Designing an antibody Fv against an ArsR family regulator

A glutamine at the end of a helix stood out in the site on this target, an ArsR family transcriptional regulator from Planctomycetia. Loops from both chains of the starting antibody Fv closed around it, offering aromatic rings and backbone hydrogen bonds.

Target sequence: MTAAMSQPSEPSDVPGVDACASYLKALADPHRLQIIRALQQGAMSVSDIALLLELEIANASHHLRVLYHAQIVTTHKEGKFVYYDLNPAFLKSKAASSFDFGCCKFDLRNLE

Starting Fv: VH: QVQLQQSRAELARPGASVKMSCKASGYDFAYGEVQWVKQRPGQALEWIGYIIASNGFTKNNQKFKDKATLTADKSSSTAYMQLSSLTSDDSAVYYCARRVDVQFYWGQGTTLTVSS VL: DIVLTQSPAILSVTPGDSVSLSCRASQSVSKLLHWYQQRSHESPRLLITYAKRLASGIPSRFSGNGSGTDFTLNINSVETEDFGMYFCQQAGYWPATFGGGTKLEIK

Here is the predicted structure of the unmutated complex.
């Protein structure tokens, strides 16, 4: 059973400085930004993310654990594969190309 | 061997609704996601949305929000798409698809013809 | 939505020719660009992922390159089985979008 992150669900919920810094630190890496951008289209296996990043599985897994610890992504298993998804608590719209952490909004559109 | 078997071609009148299916085999459908794509003759493919079978979560292209309803039945490993208020613009081939690890699998397509 | 413009719309060639198909995105999609082949009356078939990665089971005469807004699919020495439609798809922004396609046909 995958534990879901408890997230602010009300309009008045704004994270404290420590939580906000944690989100920004998790996103302060080119590989992790590419992961977030790709996950907009749905869940990806660790192998698929490693292929995208051109990294070994262990290195890709490290980046995913950083995002998971910051609660930016969630995980599940399907057979022998581990998949990662964006945490829906940070998505204000199903059509959004941005993350809303309450304290800031992160637009992924022009990343390379 | 991942396989996606789609339901037979549909013929419908304007204003009706149809429900088409996509039966999965060769992977654990309960945790997988099924994507849906529309292809009109001579036009670009259009991504409709996806559904995750385990919890019913959907993410839809805004263009299809009021047109397409996605559901799934874990016990039969089948995803469904219902198209409502049909018009001639809904005449197309509809595909289901699924990424498993690094591979992408497509159903054979279901042709919908809407005519008076 | 991101518009993908494919050119040419139609490419007429003789088997054995080498060709390049273009896909241009209306804004950067990084390397989140995929290529599909669709033969007449068939489902699409994934050829290239992430701009340049050959999908499993695809012949090495296919290759891709590009990043950002400009992408190319190359086919070295076209074979008769290669005739059909070719689509690019971006996955850098929601919703994913497809190009209008290039028809590869026999001259």
């Amino acid at each position: 059973m995958t534990a879901a992150m408890s997230q602010p669900s009300e309009p008045s919920d704004v994270p404290g400085v420590d939580a906000c810094a944690s989100y920004l630190k998790a996103l302060a890496d080119p590989h992790r930004l590419q992961i977030i951008r790709a996950l907009q289209q749905g869940a990806m296996s660790v192998s698929d993310i490693a292929l995208l990043l051109e990294l070994e599985i262990a290195n890709a897994s490290h980046h995913l654990r950083v995002l998971y610890h910051a609660q930016i992504v969630t995980t599940h298993k399907e057979g022998k594969f581990v998949y990662y998804d964006l945490n829906p608590a940070f998505l204000k719209s199903k059509a959004a190309s941005s993350f809303d952490f309450g304290c800031c909004k992160f637009d992924l559109r022009n990343l390379e | 061997q991942v396989q996606l078997q789609q339901s037979r071609a549909e013929l419908a009148r304007p204003g009706a609704s149809v429900k088409m299916s996509c039966k999965a085999s060769g992977y654990d459908f309960a945790y997988g996601e099924v994507q849906w794509v529309k292809q009109r003759p001579g036009q670009a493919l259009e991504w409709i949305g996806y559904i995750i079978a385990s919890n019913g979560f959907t993410k839809n292209n805004q263009k299809f929000k009021d047109k397409a309803t996605l559901t799934a039945d874990k016990s039969s490993s089948t995803a469904y798409m219902q198209l409502s208020s049909l018009t001639s613009d809904d005449s197309a081939v509809y595909y289901c698809a699924r990424r498993v690890d690094v591979q992408f699998y497509w159903g054979q397509g279901t042709t919908l013809t809407v005519s008076s | 939505d991101i518009v993908l413009t494919q050119s040419p719309a139609i490419l007429s060639v003789t088997p054995g020719d080498s060709v390049s198909l273009s896909c241009r995105a209306s804004q950067s999609v990084s390397k989140l660009l995929h290529w599909y082949q669709q033969r007449s009356h068939e489902s699409p078939r994934l050829l290239i992922t992430y701009a340049k990665r050959l999908a499993s089971g695809i012949p090495s005469r296919f290759s891709g390159n590009g990043s950002g807004t400009d992408f190319t699919l190359n086919i070295n020495s076209v074979e008769t089985e290669d005739f059909g439609m070719y689509f690019c798809q971006q996955a850098g922004y929601w919703p994913a979008t497809f190009g209008g396609g290039t028809k590869l046909e026999i001259k």

All structures here were computer models, and every effect on binding was predicted from them, not measured. Numbering runs sequentially along each chain, not by an antibody scheme. Binder residues are marked VH or VL, and unmarked residues belong to the target. Each variant was made from the incumbent, the best design up to that point, and compared with it.

The first variant changed VH tyrosine 27 to phenylalanine and VL leucine 32 to tyrosine. The original tyrosine lay against Glu78, and the leucine against Arg37, Ala38 and Leu52. With these replacements, the complex was predicted to form far less readily. No reliable pose emerged, though the leucine's niche may have been too small for a ring.

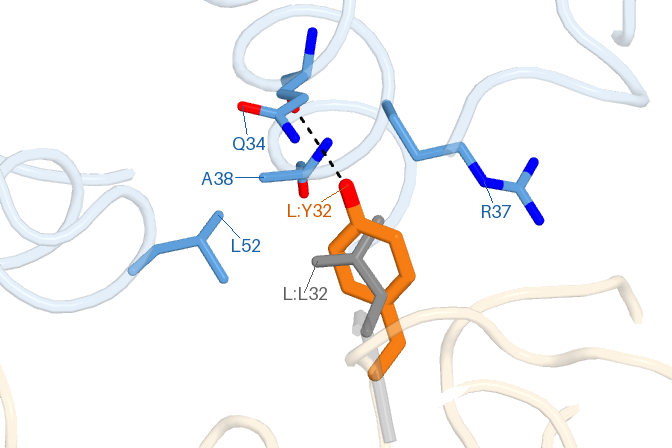
VL leucine 32 to tyrosine beside Arg37, Ala38 and Leu52, with the old side chain gray, the new one orange and target residues blue. The close-ups each come from a single predicted structure, whose polar contacts are dashed; a bond that most other predictions lack is treated as absent in the text.

Next came VH glycine 32 to aspartate and VH glutamate 33 to aspartate. The glycine grazed Glu78, while the glutamate touched Gly42 and hydrogen-bonded to the Ala43 backbone. Predicted affinity worsened greatly, and the Fv could not be placed with confidence. A new acid might have repelled Glu78, and a shortened one might have fallen short of Ala43.

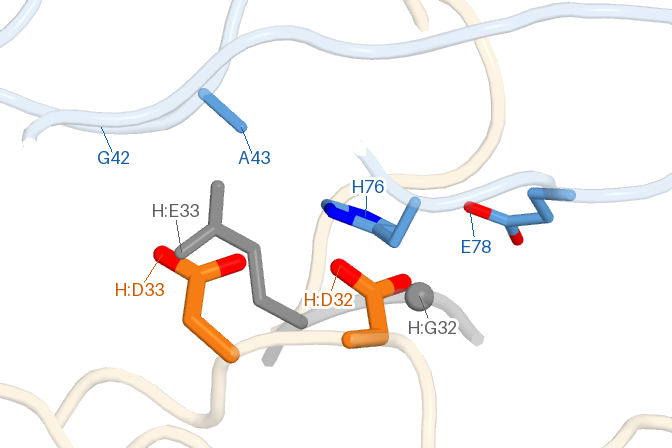
VH glycine 32 and VH glutamate 33, each changed to aspartate, near Gly42, Ala43 and Glu78.

VH arginine 99 to asparagine was paired with VL serine 30 to tyrosine. The arginine formed a salt bridge with Asp48, and the serine hydrogen-bonded to Gln34 and touched Glu112. The expectation was much weaker binding. No dependable structure resulted, but neutral asparagine could not have kept the salt bridge, a plausible cost.

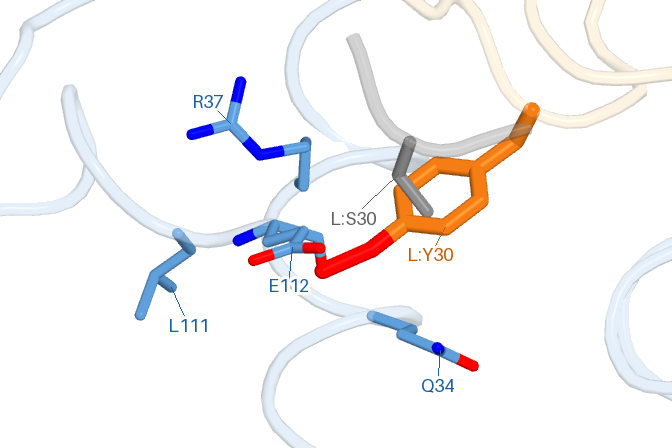
VL serine 30 to tyrosine, with Gln34, Arg37 and Glu112.

Another variant combined VH aspartate 101 to asparagine with VL tyrosine 93 to phenylalanine. The aspartate hydrogen-bonded to Ser45 and Ser47, touched Phe81 and held Tyr83 through its backbone. The tyrosine's bonding partners included Arg37 and the backbones of Arg109 and Asn110. This Fv was predicted to be far less able to bind. Its pose was uncertain, and either the lost charge or the lost hydroxyl could have mattered.

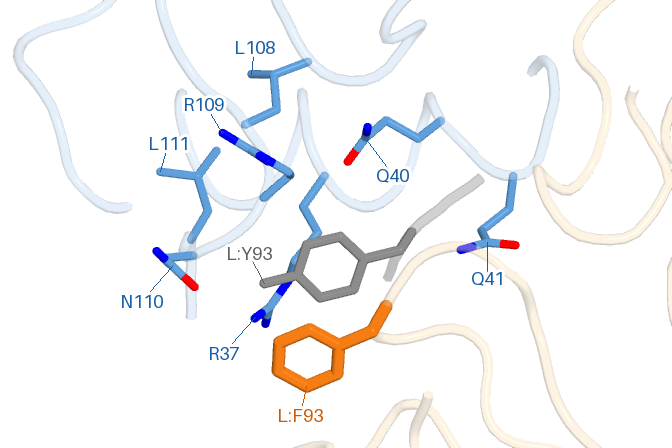
VL tyrosine 93 to phenylalanine, with Arg37, Arg109 and Asn110.

VH phenylalanine 29 to alanine came with VL lysine 31 to arginine. The phenylalanine had no lasting target contact, whereas the lysine bonded to the Leu52 backbone and formed a salt bridge with Glu54. Once both were in the sequence, computed affinity was higher, and this variant became the incumbent. The arginine kept both interactions and also leaned on Glu54, while the alanine stayed out of contact. VH Ile52 gained contact with His76, although backbone bonds from VH Tyr31 to His76 and from VL Ala91 to Gln41 disappeared. A closer fit at Glu54 or a resettled VH loop may have helped.

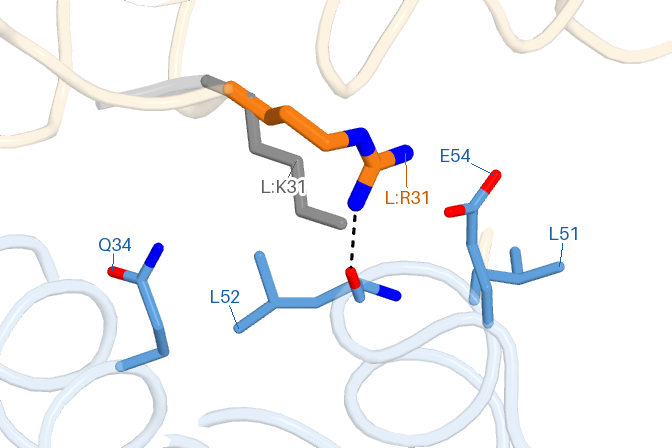
VL lysine 31 to arginine, with Leu52 and Glu54.

VH arginine 99 to serine was then joined with VL arginine 31 to lysine. These arginines formed salt bridges with Asp48 and Glu54, respectively. The variant bound far worse, by prediction, and yielded no trustworthy pose. Since lysine had been accommodated in the starting Fv, the missing partner for Asp48 seemed the larger problem.

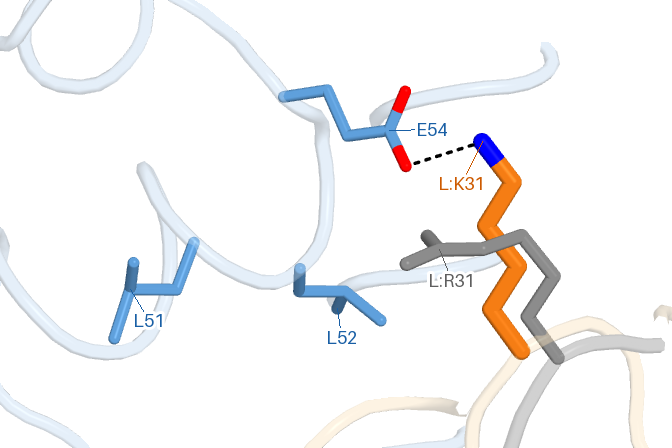
VL arginine 31 to lysine, with Leu51, Leu52 and Glu54.

VL leucine 32 to proline accompanied VL tyrosine 50 to phenylalanine. The leucine sat against Arg37, Ala38 and Leu52, and the tyrosine hydrogen-bonded to Asp48 while covering Leu51 and Leu52. With these changes, the complex was expected to form far less readily. Proline reached only Leu52. Phenylalanine lay on Met44, Asp48 and both leucines but made no hydrogen bond, and VH Asp101 lost its bond to Ser45. Thinner packing and lost polar anchors probably both contributed.

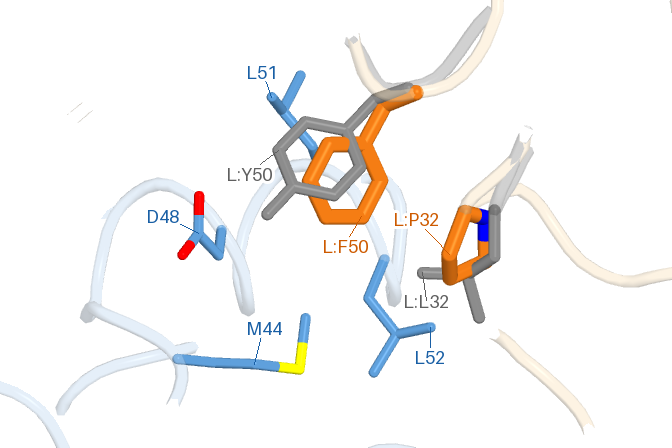
VL leucine 32 to proline and VL tyrosine 50 to phenylalanine near Asp48, Leu51 and Leu52, with the old binder laid onto the new pose.

The next replacements were VH aspartate 101 to valine and VL alanine 96 to glutamine. The aspartate engaged Ser45, Phe81 and Tyr83, and the alanine's backbone bonded to Gln41. Predicted affinity fell steeply, and no convincing arrangement was found. Valine's side chain could not bond to Ser45, and the added glutamine may have crowded Gln41.

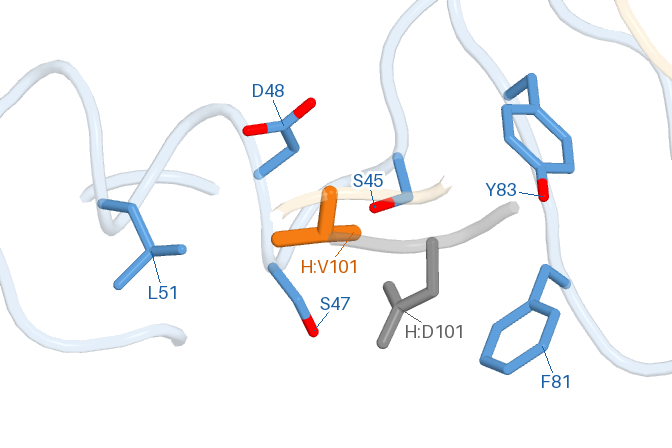
VH aspartate 101 to valine near Ser45, Phe81 and Tyr83, with the variant laid onto the earlier pose.

VH tyrosine 50 to aspartate was tried with VL tyrosine 50 to phenylalanine. The VH ring rested on Gln41 and Gly42, and the VL tyrosine met Asp48, Leu51 and Leu52. The forecast was much weaker binding. The pose remained unresolved, but burying a charge beside Gln41 might have compounded the loss of the hydroxyl facing Asp48.

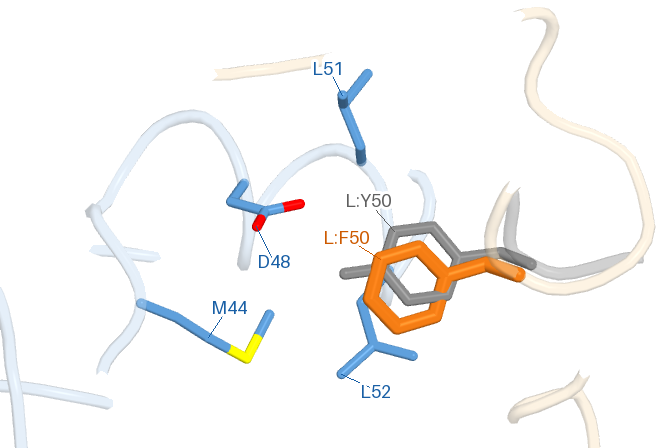
VL tyrosine 50 to phenylalanine near Met44, Asp48 and Leu51, with the variant superimposed on the earlier pose.

VH threonine 58 to histidine went with VL tyrosine 93 to leucine. The threonine only brushed Lys94, while the tyrosine touched Arg109 and bonded to Arg37 and the Asn110 backbone. The Fv was predicted to be about as able to bind, so the incumbent stayed. Histidine found no steady partner. Leucine still touched Arg109, and its backbone bonded to Gln41, suggesting that the tyrosine hydroxyl was dispensable. That cast suspicion for the earlier loss on VH aspartate 101 to asparagine.

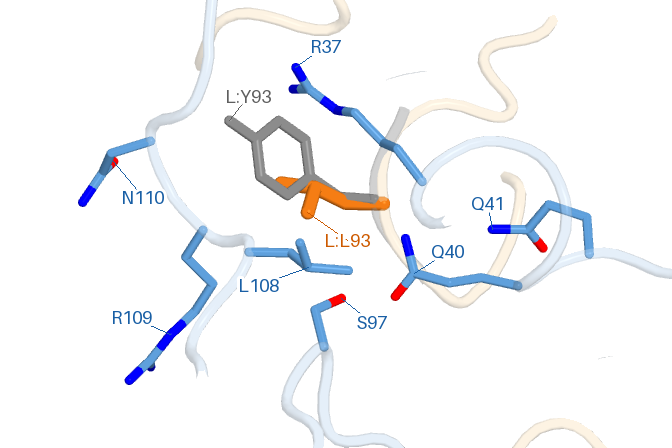
VL tyrosine 93 to leucine, with Arg37, Gln41 and Arg109.

VH tyrosine 31 to phenylalanine was combined with VL serine 30 to isoleucine. The tyrosine skimmed Glu78, and the serine bonded to Gln34. With both in place, computed affinity was essentially unchanged, and neither was kept. Phenylalanine remained peripheral, while isoleucine nestled against Gln34, Arg37, Leu111 and Glu112. The added packing perhaps offset the lost hydrogen bond.

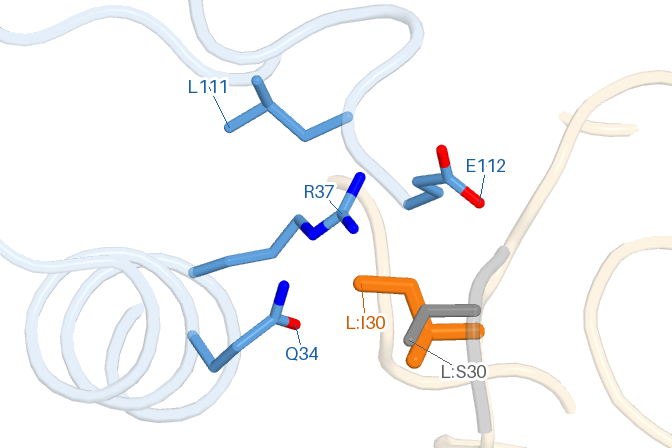
VL serine 30 to isoleucine, with Gln34, Arg37, Leu111 and Glu112.

Then came VH tyrosine 50 to asparagine and VH serine 54 to threonine. The tyrosine covered Gln41 and Gly42, and the serine bonded to Glu78. The variant bound about equally, by prediction, and was not adopted. Threonine lost the Glu78 contact, but asparagine bonded to the Gln41 backbone. VH Lys59 left Lys94 for Asp85 and the Leu39 backbone. New polar contacts apparently compensated for the missing ring.

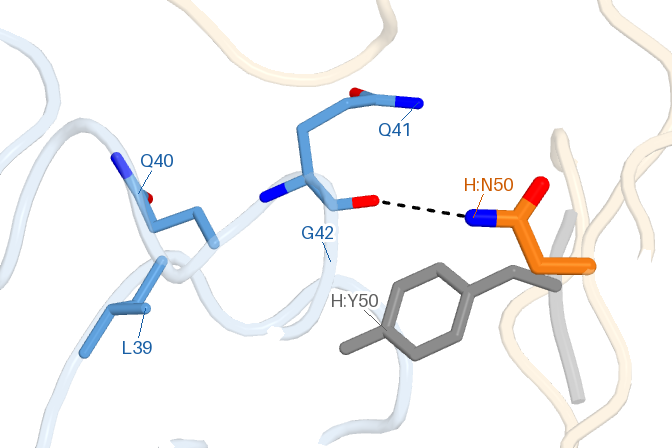
VH tyrosine 50 to asparagine, with Gln41 and Gly42.

VL arginine 31 to threonine was paired with VL arginine 53 to histidine. The former arginine engaged Glu54 and the Leu52 backbone, and the latter lay on Leu51. With these replacements, the complex was predicted to form more readily, making this variant the incumbent. Threonine only grazed Leu52, but histidine kept the Leu51 contact while touching and hydrogen-bonding to Glu54. VH Asp28 also reached Gly79. Histidine may have taken over the hold on Glu54, although neither replacement was tested alone.

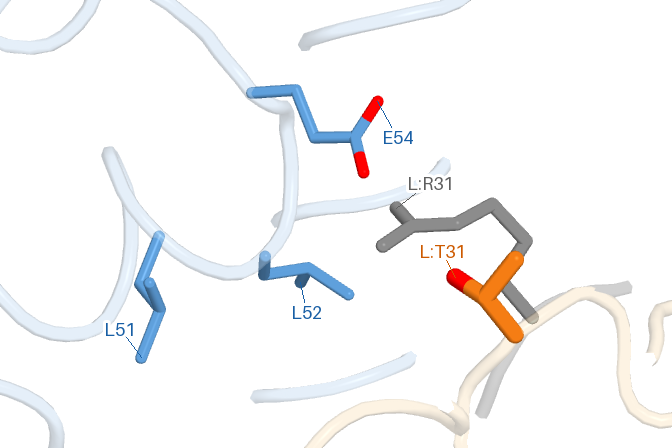
VL arginine 31 to threonine, with Leu51, Leu52 and Glu54.

VH aspartate 101 to leucine came with VL glycine 92 to tyrosine. The aspartate still met Ser45, Phe81 and Tyr83, and the glycine's backbone bonded to Arg37. Predicted affinity dropped sharply, with no credible pose to inspect. Leucine offered Ser45 no polar partner, and tyrosine may not have fitted where glycine had.

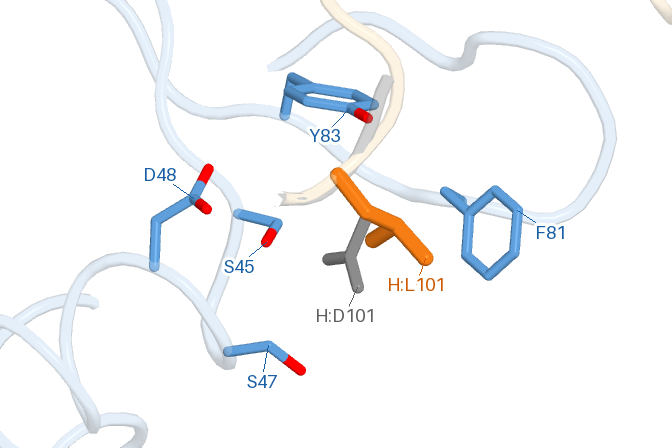
VH aspartate 101 to leucine, with Ser45, Phe81 and Tyr83.

VH valine 102 to glycine was joined with VL threonine 31 to lysine. The valine rested on Ser47 and Asp48, and the threonine scarcely reached Leu52. The expectation was weaker binding. Lysine restored a salt bridge with Glu54, but glycine merely brushed Phe81 and Tyr83. Hydrogen bonds vanished from VH Asp101 to Ser45, VL Tyr50 to Asp48 and VL His53 to Glu54, so the valine may have braced that region.

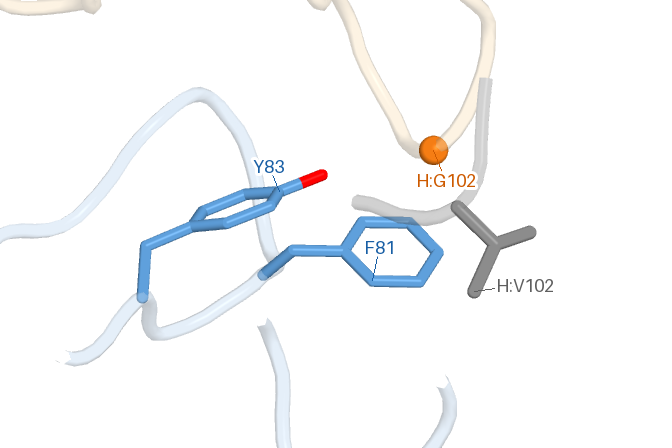
VH valine 102 to glycine near Phe81 and Tyr83, with the old binder superimposed on the new pose.

VH glycine 32 to leucine accompanied VL tryptophan 94 to leucine. The glycine lightly touched Glu78, and the tryptophan spread across Gln40, Gln41 and Ala95. This Fv was predicted to be less able to bind. VH Leu32 made no stable contact, and VL Leu94 met Ser97 instead. VH Lys59 lost its bond to the Gln40 backbone, while VL Ser28 and VL Leu32 lost contacts with Arg37. The broad indole had probably helped seat the Fv on that helix.

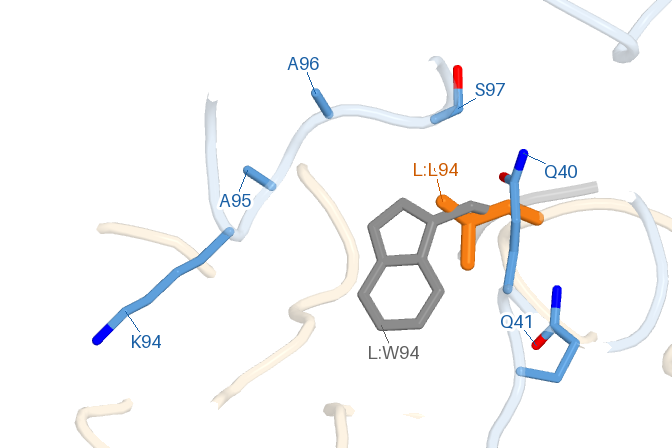
VL tryptophan 94 to leucine, with Gln40, Gln41, Ala95 and Ser97.

VH valine 102 to glycine was also combined with VL tryptophan 94 to leucine, changing the valine on Ser47 and Asp48 and the tryptophan on Gln40, Gln41 and Ala95. Once both were present, computed affinity was far lower. Glycine had no steady contact, and VH Asp101 again lost its bond to Ser45. Leucine touched Gln40, Gln41 and Ala96, but shrinking side chains in separate patches plausibly had a cumulative cost.

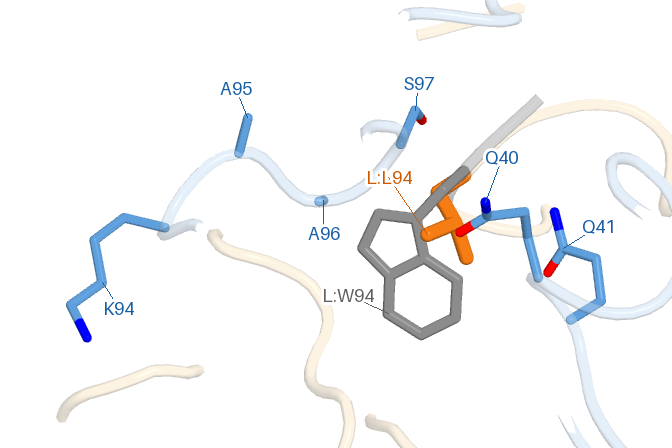
VL tryptophan 94 to leucine, with Gln40, Gln41, Ala95 and Ala96.

The best design therefore differed from the start by VH phenylalanine 29 to alanine, VL lysine 31 to threonine and VL arginine 53 to histidine. It was predicted to bind far better than the starting Fv, with moderate confidence in its modelled interface.

Final Fv: VH: QVQLQQSRAELARPGASVKMSCKASGYDAAYGEVQWVKQRPGQALEWIGYIIASNGFTKNNQKFKDKATLTADKSSSTAYMQLSSLTSDDSAVYYCARRVDVQFYWGQGTTLTVSS VL: DIVLTQSPAILSVTPGDSVSLSCRASQSVSTLLHWYQQRSHESPRLLITYAKHLASGIPSRFSGNGSGTDFTLNINSVETEDFGMYFCQQAGYWPATFGGGTKLEIK

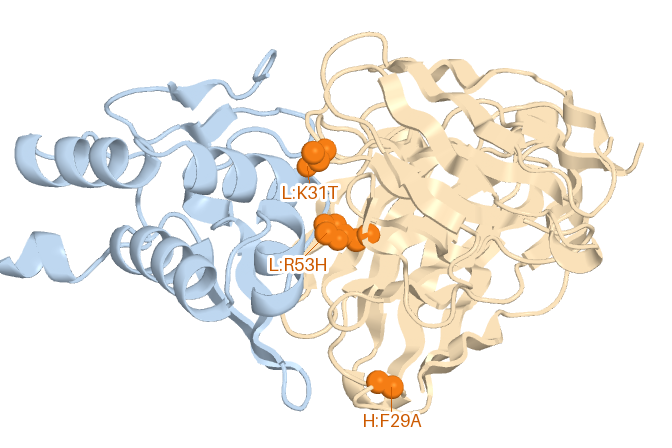
The whole final complex, with the target pale blue, the binder pale orange and side chains differing from the start as orange spheres.

Overall, the predictions favored a polar core facing Ser45 and Asp48: an acid at VH 101, arginine at VH 99 and tyrosine at VL 50, supported by valine at VH 102. Along the helix ending in Gln41, they favored leucine at VL 32, tryptophan at VL 94 and small residues at VL 92 and VL 96. Near Glu54, they preferred histidine at VL 53 together with threonine at VL 31. Because replacements came in pairs, each assignment remained an inference.

The models tolerated isoleucine at VL 30, leucine at VL 93 and asparagine at VH 50. They disfavored variants that removed the core charges, trimmed the packing side chains at VH 102, VL 32 or VL 94, enlarged the small VL residues, or put aspartate at VH 32, VH 33 or VH 50.